The starting design was an antibody Fv set against a largely helical face of a bacterial DUF1330 domain-containing protein.

Target: MAAYFIVDIEVNDPQMYEEYRKLVGPTLERYGGKFLARGGATETIEGDWRPKRLVMLEFEDADQFKRWYYSPEYSEAREIRFKASSARAILVEGIVEGI

Starting design: VH: QVQLVQSGAEVKKPGASVKVSCKAFGYPSDSLFIHWVRQAPGQGLEWVGWILLSRGIVNYAQKFQGRVTMTRDTSISTAYMELSRLRSDDTAVYYCARYAFTLRDGSIKDYWGQGTMVTVSS VL: DIQMTQSPSSVSASVGDRVTIACRASQSINNFLNWYQQRPGKAPQLLIYAVKFLVSGVPSRFSGSGSGTDFTLTINSLQPEDFATYYCQQYYKYPYTFGGGTKLEIK

Computed backbone of the complex, before any changes:
Amino acid sequence: MAAYFIVDIEVNDPQMYEEYRKLVGPTLERYGGKFLARGGATETIEGDWRPKRLVMLEFEDADQFKRWYYSPEYSEAREIRFKASSARAILVEGIVEGI
Amino acid sequence: QVQLVQSGAEVKKPGASVKVSCKAFGYPSDSLFIHWVRQAPGQGLEWVGWILLSRGIVNYAQKFQGRVTMTRDTSISTAYMELSRLRSDDTAVYYCARYAFTLRDGSIKDYWGQGTMVTVSS
Amino acid sequence: DIQMTQSPSSVSASVGDRVTIACRASQSINNFLNWYQQRPGKAPQLLIYAVKFLVSGVPSRFSGSGSGTDFTLTINSLQPEDFATYYCQQYYKYPYTFGGGTKLEIK
């Protein structure tokens, strides 16, 4: 079943974050990560959650996500994201598709 | 072919500095992390730090903070590691390395330089 | 710093044997663990990244397992070319520390 990586990012250093974007893109392509949302506008419908930059990624399954997330290649890129921003992130399991 | 080629062996006296070079061949961009790892004779591996060639961003192990400087020259795809105020326990082989990354054909590999022996003796 | 403790420090084994090498982290490193092989006089080479994923060209007789703090490298059906020293390395937090190494000697 598909896995969704959801990240709420506060960018503190935009130039450094742009370097992260250059680094992460190729890794997602190679590991089959697909953007569903990439910093698009958000509107708060209920509550007080006000995301800064919301990213949603789809992977074929949780194992494919882990292959990417724990890879040395992405780990290097992620350190640049950590220098440029703060974030909260979750992995959520998708529904099972019928026949 | 992807390759890392390092400068030759160095003999230094205590208190001196050494600068080791690592030239990268066959890499498609300067968005390239180069790690430095050393190995004293008969000992294990010790991580020194990394540099991102495109921006010159560095990260050093705390043990080396204040004595190590990593730089680059992107025009010749070369990373440098300089270690100052050398002492006898800095005697080691110094490796540069590209940690595992995915090649265009989907394979995952790491690449290491041949190593540079730095000997510090009176 | 995260301390990485390998055991045993050396092992002697025969061709065809199954060998296991343990690596223990002083705190959780999730799945951020590499295994390296270093042959005498050569630079290290990555065998396994993220605990269990084989690098291209590494024979399937090598496998990795574990999570959190306890990890294992296994060599099934030991071959003469596997004579080397093996290192684990964490890449969870700086500095990216290595284990002390395990020297594998062929009987």
């Amino acid at each position: 079943m598909a896995a969704y990586f959801i990240v709420d990012i506060e960018v503190n250093d935009p130039q450094m974050y742009e370097e992260y974007r250059k680094l992460v893109g190729p890794t997602l392509e190679r590991y089959g990560g697909k953007f569903l949302a990439r910093g698009g506008a958000t509107e708060t419908i209920e509550g007080d959650w006000r995301p800064k930059r919301l990213v949603m990624l789809e992977f074929e399954d949780a194992d494919q996500f882990k292959r990417w997330y724990y890879s040395p290649e992405y780990s290097e890129a992620r350190e640049i994201r950590f220098k440029a921003s703060s974030a909260r992130a979750i992995l959520v399991e998708g529904i099972v598709e019928g026949i | 072919q992807v390759q890392l080629v390092q400068s030759g062996a160095e003999v230094k006296k205590p208190g001196a500095s050494v600068k080791v070079s690592c030239k990268a061949f066959g890499y498609p961009s300067d968005s390239l992390f180069i790690h430095w790892v050393r190995q004293a004779p008969g000992q294990g591996l010790e991580w020194v730090g990394w540099i991102l060639l495109s921006r010159g961003i560095v990260n050093y192990a705390q043990k080396f903070q204040g004595r190590v400087t990593m730089t680059r020259d992107t025009s010749i795809s070369t990373a440098y590691m300089e270690l100052s105020r050398l002492r006898s326990d800095d005697t080691a082989v110094y490796y540069c390395a590209r940690y595992a990354f995915t090649l265009r054909d989907g394979s995952i590999k790491d690449y290491w330089g041949q190593g540079t022996m730095v000997t510090v003796s009176s | 710093d995260i301390q990485m403790t390998q055991s045993p420090s050396s092992v002697s084994a025969s061709v065809g044997d199954r060998v296991t090498i343990a690596c223990r982290a002083s705190q959780s490193i999730n799945n951020f663990l590499n295994w390296y092989q270093q042959r005498p006089g050569k630079a290290p080479q990555l065998l396994i990244y993220a605990v269990k994923f084989l690098v291209s060209g590494v024979p399937s007789r090598f496998s990795g397992s574990g999570s959190g703090t306890d990890f294992t490298l296994t060599i099934n059906s030991l071959q003469p070319e596997d004579f080397a020293t093996y290192y684990c390395q964490q890449y969870y937090k700086y500095p990216y520390t290595f284990g002390g190494g395990t020297k594998l000697e062929i009987k």

Numbering runs sequentially along each chain, and binder residues are marked heavy or light. Heavy F33 and L52 lay against the nonpolar target residues L23 and I80, while heavy H35 and S54 hydrogen-bonded to target E76 and E19, respectively. The light chain gathered around target Y70 and P72 and reached as far as target D63. Every structure here, and every gain, loss or lack of change, was estimated by computer rather than measured.

## Variant 1

Heavy L103E + heavy I108F + light F53Y was predicted to be helpful. Light Y53 kept its packing on target R67 and added a hydrogen bond to target D63, which phenylalanine's ring cannot supply. Heavy F108 settled against target P72, whereas heavy E103 found no steady partner. Salt bridges shifted elsewhere too, so no single swap could claim the gain. This variant became the parent, the best design so far and the base for further swaps.

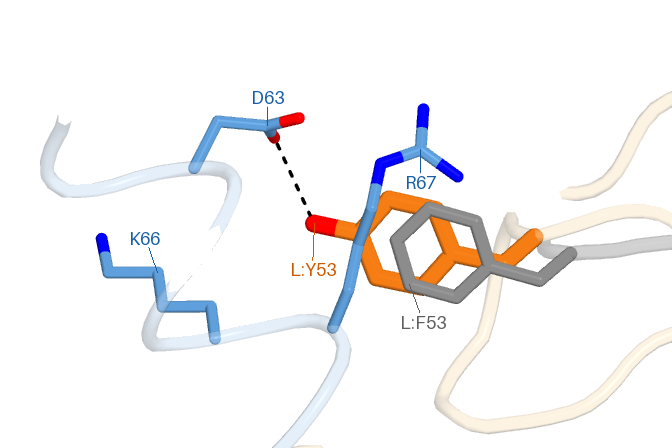
Light F53Y near target D63, K66 and R67, with the old side chain gray, the new one orange and target residues blue. Each close-up shows one of several predicted models, with close polar atoms joined by dashes; the text follows the consensus of the predictions, so the two can differ.

## Variant 2

Heavy F108L + light F32N was predicted to be harmful, and the parent stayed. Heavy L108 lost the packing on target P72. Light N32 still touched target Y70 but traded packing on target R78 for a hydrogen bond, perhaps poor compensation for a broad aromatic surface.

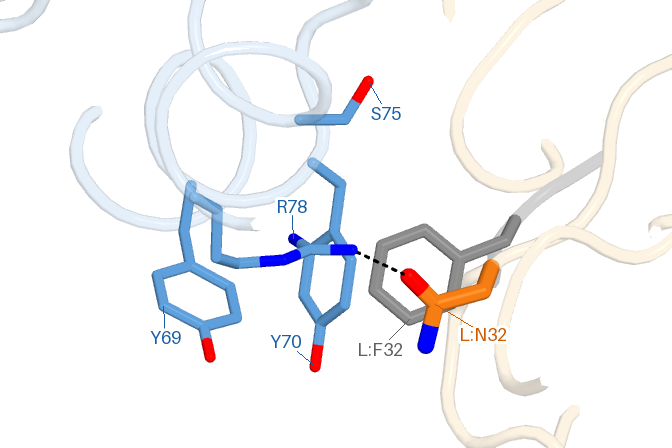
Light F32N among target Y69, Y70, S75 and R78.

## Variant 3

Heavy L52Y + light N31L came out as helpful in the prediction, and both swaps were carried forward. Heavy Y52 kept leucine's contacts, reached target I80 and hydrogen-bonded to target E19. Tyrosine plausibly suited this spot because an acid borders a nonpolar patch. Light L31 rested on target Y70, as asparagine had.

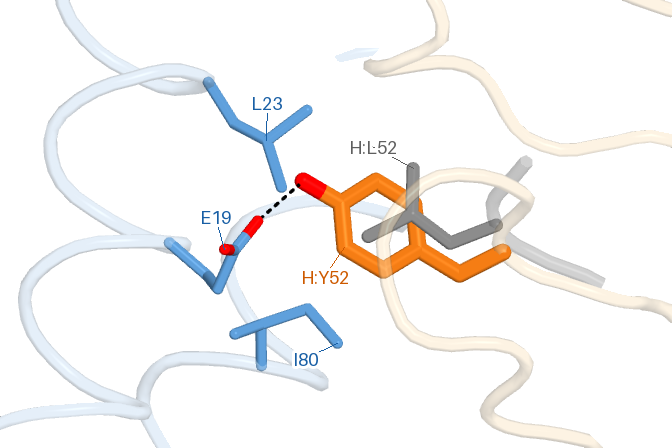
Heavy L52Y beside target E19, L23 and I80.

## Variant 4

For heavy S31R + heavy F101W, the predicted effect was helpful, and both joined the parent. The longer heavy R31 packed against target K22, which serine had only grazed. Heavy W101 lay against target R30 and Y31 instead of R30 and E73. Either larger side chain may have filled the interface better.

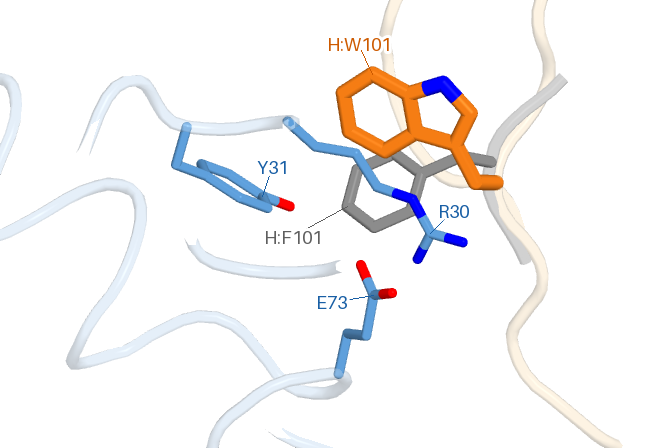
Heavy F101W near target R30, Y31 and E73.

## Variant 5

Heavy F33K + heavy I57W + light N34R was predicted to be very harmful and was dropped. The binder could not be placed reliably, leaving no new contacts to interpret. In the parent, heavy F33 had covered target L23, E76 and I80, heavy I57 had met target M16 and K83, and light N34 had brushed target P72. Added charge or bulk may have disrupted that fit.

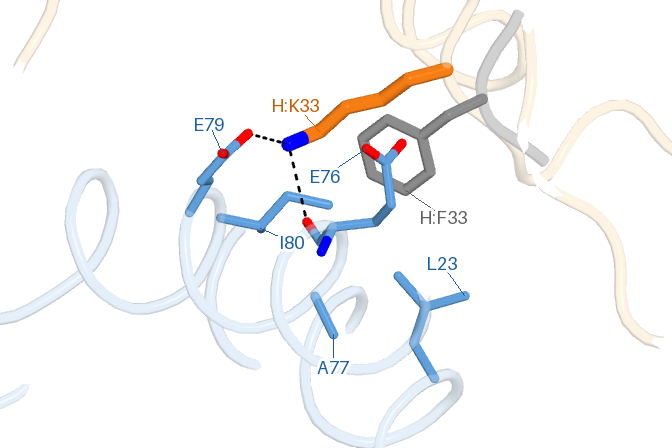
Heavy F33K with target L23, E76, A77, E79 and I80.

## Variant 6

The prediction for heavy F33L + light K52V was harmful, so neither swap was kept. Heavy L33 held on to target E76 but lost target L23 and I80, suggesting that a smaller hydrophobic group could not span the patch. Light V52 also gave up the salt bridge to target D63.

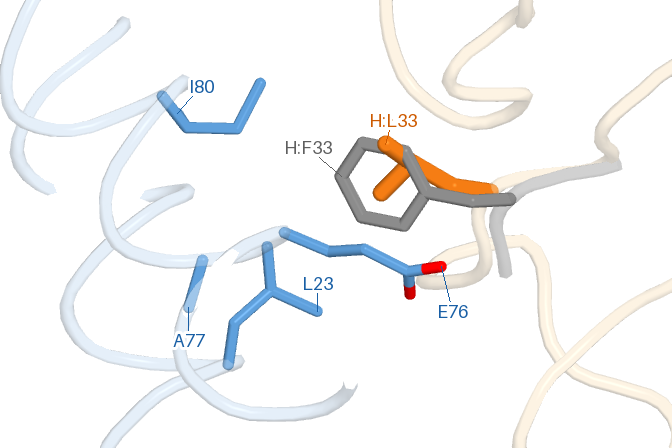
Heavy F33L with target L23, E76, A77 and I80.

## Variant 7

Heavy Y99E + light Y49H was computed to be severely harmful and was discarded. No dependable arrangement of the complex emerged. Both tyrosines had packed against target P72, and light Y49 had also bonded to the backbone of target R67. Glutamate at heavy 99 might additionally have been repelled by target E76, which the tyrosine had touched.

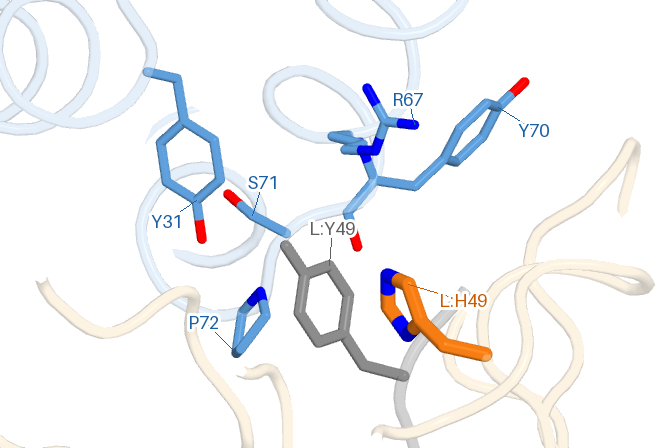
Light Y49H near target R67, Y70, S71 and P72.

## Variant 8

Heavy F108L + light Y94S was predicted to be harmless but no improvement, so the parent remained. Light S94 lost the hydrogen bond and packing with target E79, apparently at little cost. This time heavy L108 packed on target P72 and E73. Its tolerance here hinted that light F32N had been the trouble in variant 2, although the parents differed.

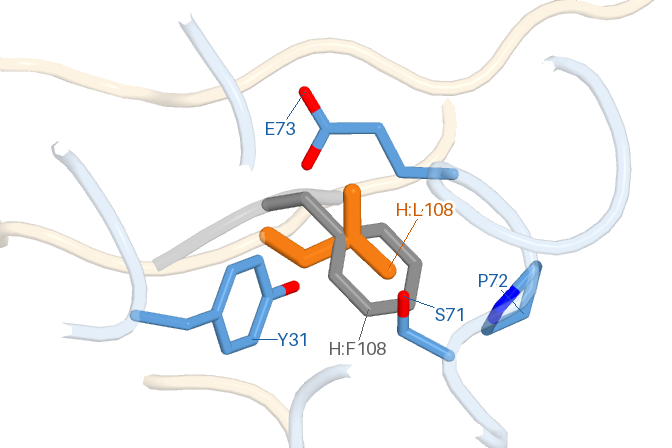
Heavy F108L beside target Y31, S71, P72 and E73.

## Variant 9

With heavy F33R + light N34Q, the predicted result was very harmful, and the pair was set aside. The binder shifted on its target: heavy R33 left the L23 and I80 patch and merely skimmed target E29, while light Q34 hydrogen-bonded to target R30. Contacts with target E19 and E79 were lost, so the new bond seemed to reflect a displaced interface.

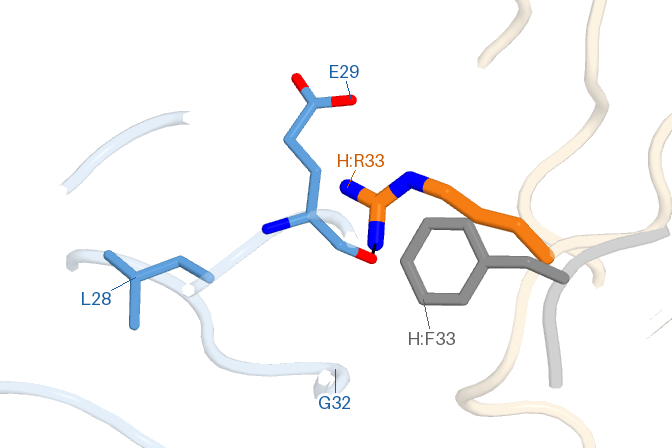
Heavy F33R near target L28, E29 and G32, with the old binder laid onto the new pose.

## Variant 10

Heavy R55L + light Y94N appeared harmless in the prediction, roughly matching the parent without replacing it. Heavy L55 packed on target E19 as arginine had, suggesting that the charge was dispensable. Light N94 let go of target E79, echoing variant 8.

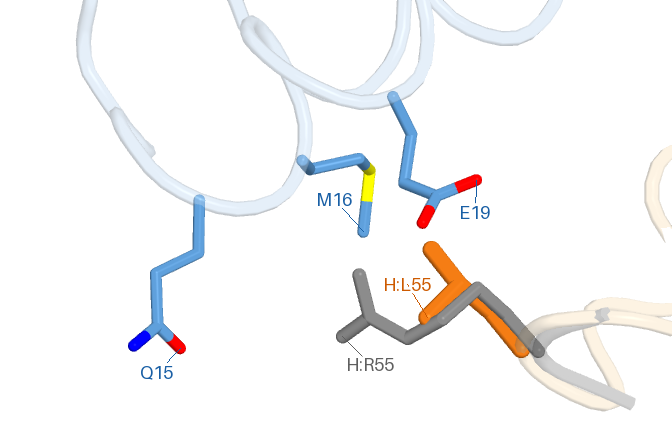
Heavy R55L beside target Q15, M16 and E19.

## Variant 11

Heavy Y52G + heavy W101D was predicted to be highly harmful and was not retained. Glycine removed heavy 52's contacts with target E19, L23 and I80. Heavy D101 gave up target R30 and Y31 and put a negative charge beside target E73. Both lost packing and repulsion could have contributed.

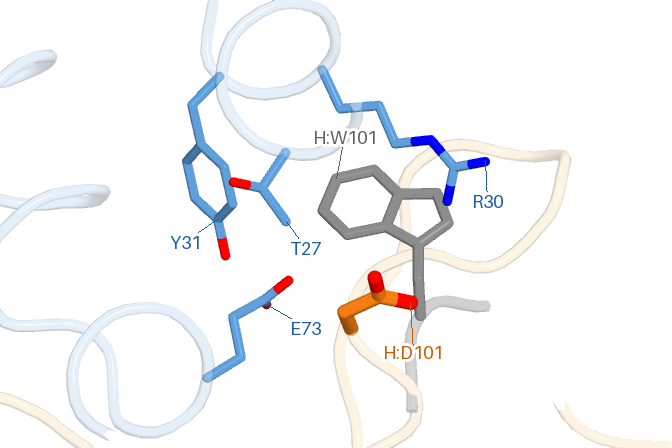
Heavy W101D among target T27, R30, Y31 and E73.

## Variant 12

Light L31K + light Y53F had a harmful predicted effect, leaving the parent in place. Light K31 still lay on target Y70. Light F53 packed along target D63, K66 and R67 but lacked the hydrogen bond to D63. The missing hydroxyl was a plausible cause, though the added charge could not be excluded.

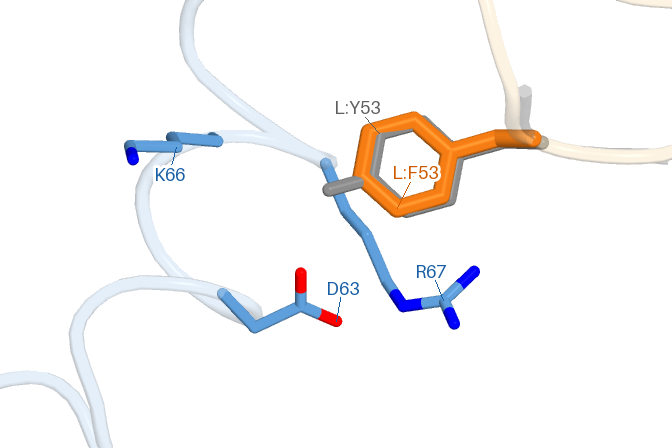
Light Y53F with target D63, K66 and R67.

## Variant 13

Heavy F33K + heavy F108I + light Y91L was modelled as very harmful and was dropped. Its position on the target was too uncertain to assign contacts. Three rings had gone together: heavy F33 from target L23 and I80, heavy F108 from target P72, and light Y91, which had also touched P72 and bonded to the backbone of target Y70.

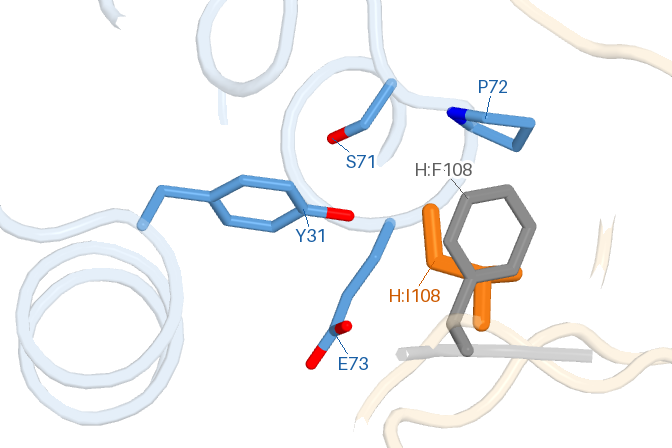
Heavy F108I with target Y31, S71, P72 and E73.

## Variant 14

Heavy Y52M + heavy S54R + light L31I was predicted to be harmful, and the parent stood. Heavy M52 kept only target L23, losing E19 and I80. Heavy R54 replaced serine's hydrogen bond to target E19 with a salt bridge, but also approached the positive target K22, which may have offset the attraction. Light I31 stayed on target Y70.

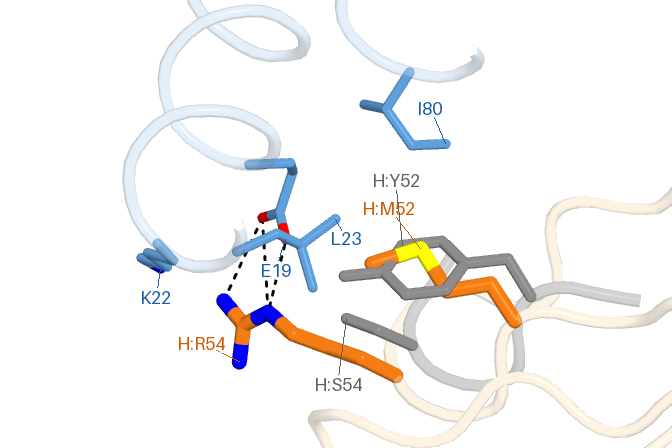
Heavy Y52M + heavy S54R near target E19, K22, L23 and I80.

## Variant 15

For heavy R31Y + heavy Y52K, the prediction was strongly harmful, and neither was adopted. Heavy 31 moved from target K22 to L23. Heavy K52 formed a salt bridge with target E19 and still touched target L23 and I80, while heavy W50 lost target E79. These contacts did not readily explain so large a decline; burying lysine's charge may have been costly.

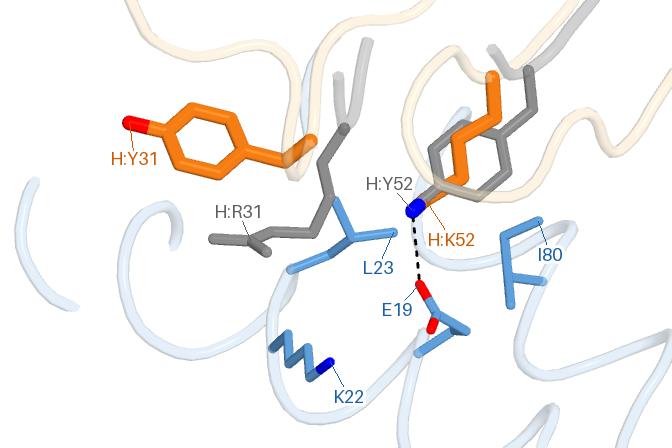
Heavy R31Y + heavy Y52K near target E19, K22, L23 and I80.

## Variant 16

Heavy Y52R + light L31E was predicted to be very harmful and was discarded. Each swap made a salt bridge, heavy R52 with target E19 and light E31 with target K66, but the arginine lost target I80. Charged groups must shed water to pair, and these pairs may not have repaid that cost.

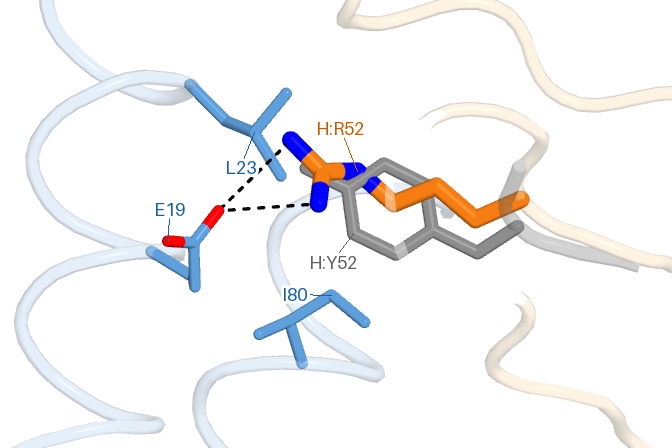
Heavy Y52R beside target E19, L23 and I80.

## Variant 17

Heavy Y52R + light F32N was computed to be severely harmful, so the parent was kept. Heavy R52 again paired with target E19 and left I80, while light N32 again exchanged packing on target R78 for a hydrogen bond. Packing on target K22, E76 and E79 was also lost elsewhere. New polar contacts seemed a poor exchange for the rings.

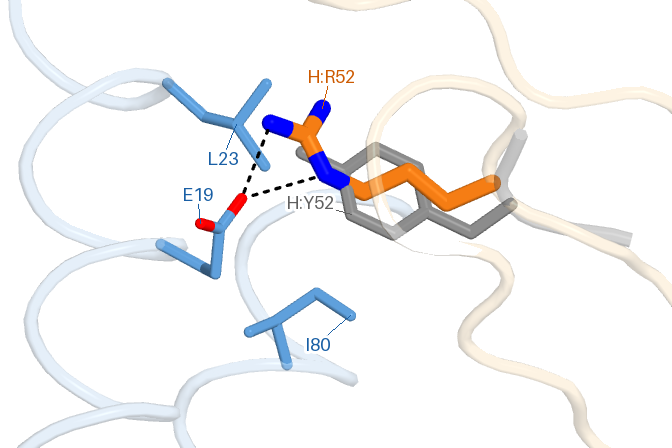
Heavy Y52R with target E19, L23 and I80.

## The resulting design

The best design was variant 4, predicted to be far better than the start, with a confidently modelled interface. It carried heavy S31R + L52Y + F101W + L103E + I108F and light N31L + F53Y.

Final design: VH: QVQLVQSGAEVKKPGASVKVSCKAFGYPSDRLFIHWVRQAPGQGLEWVGWIYLSRGIVNYAQKFQGRVTMTRDTSISTAYMELSRLRSDDTAVYYCARYAWTERDGSFKDYWGQGTMVTVSS VL: DIQMTQSPSSVSASVGDRVTIACRASQSINLFLNWYQQRPGKAPQLLIYAVKYLVSGVPSRFSGSGSGTDFTLTINSLQPEDFATYYCQQYYKYPYTFGGGTKLEIK

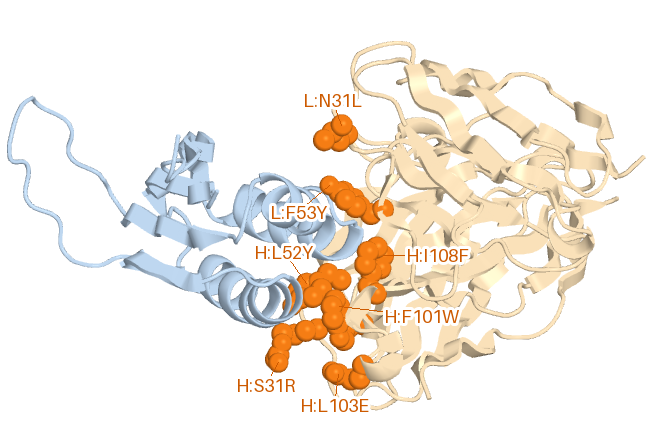
The whole final complex, with the target pale blue, the binder pale orange and side chains that differ from the start as orange spheres.

Because swaps always came in groups, preferences at single positions remained inferences. The predictions favored aromatic cover for target L23 and I80, from phenylalanine at heavy 33 and tyrosine at heavy 52, which also bonded to target E19. Around target Y70 and P72, they favored keeping the rings of heavy Y99 and light F32, Y49 and Y91. Further out, they favored tryptophan at heavy 101 against target R30 and Y31, and light K52 and Y53 as polar partners for target D63.

Heavy 55 and light 94 appeared tolerant, and heavy 108 accepted leucine in one setting. The predictions argued against charged or smaller side chains at heavy 33 and 52, against acids near target E73 and E76, and against giving up aromatic packing merely to gain a salt bridge or hydrogen bond.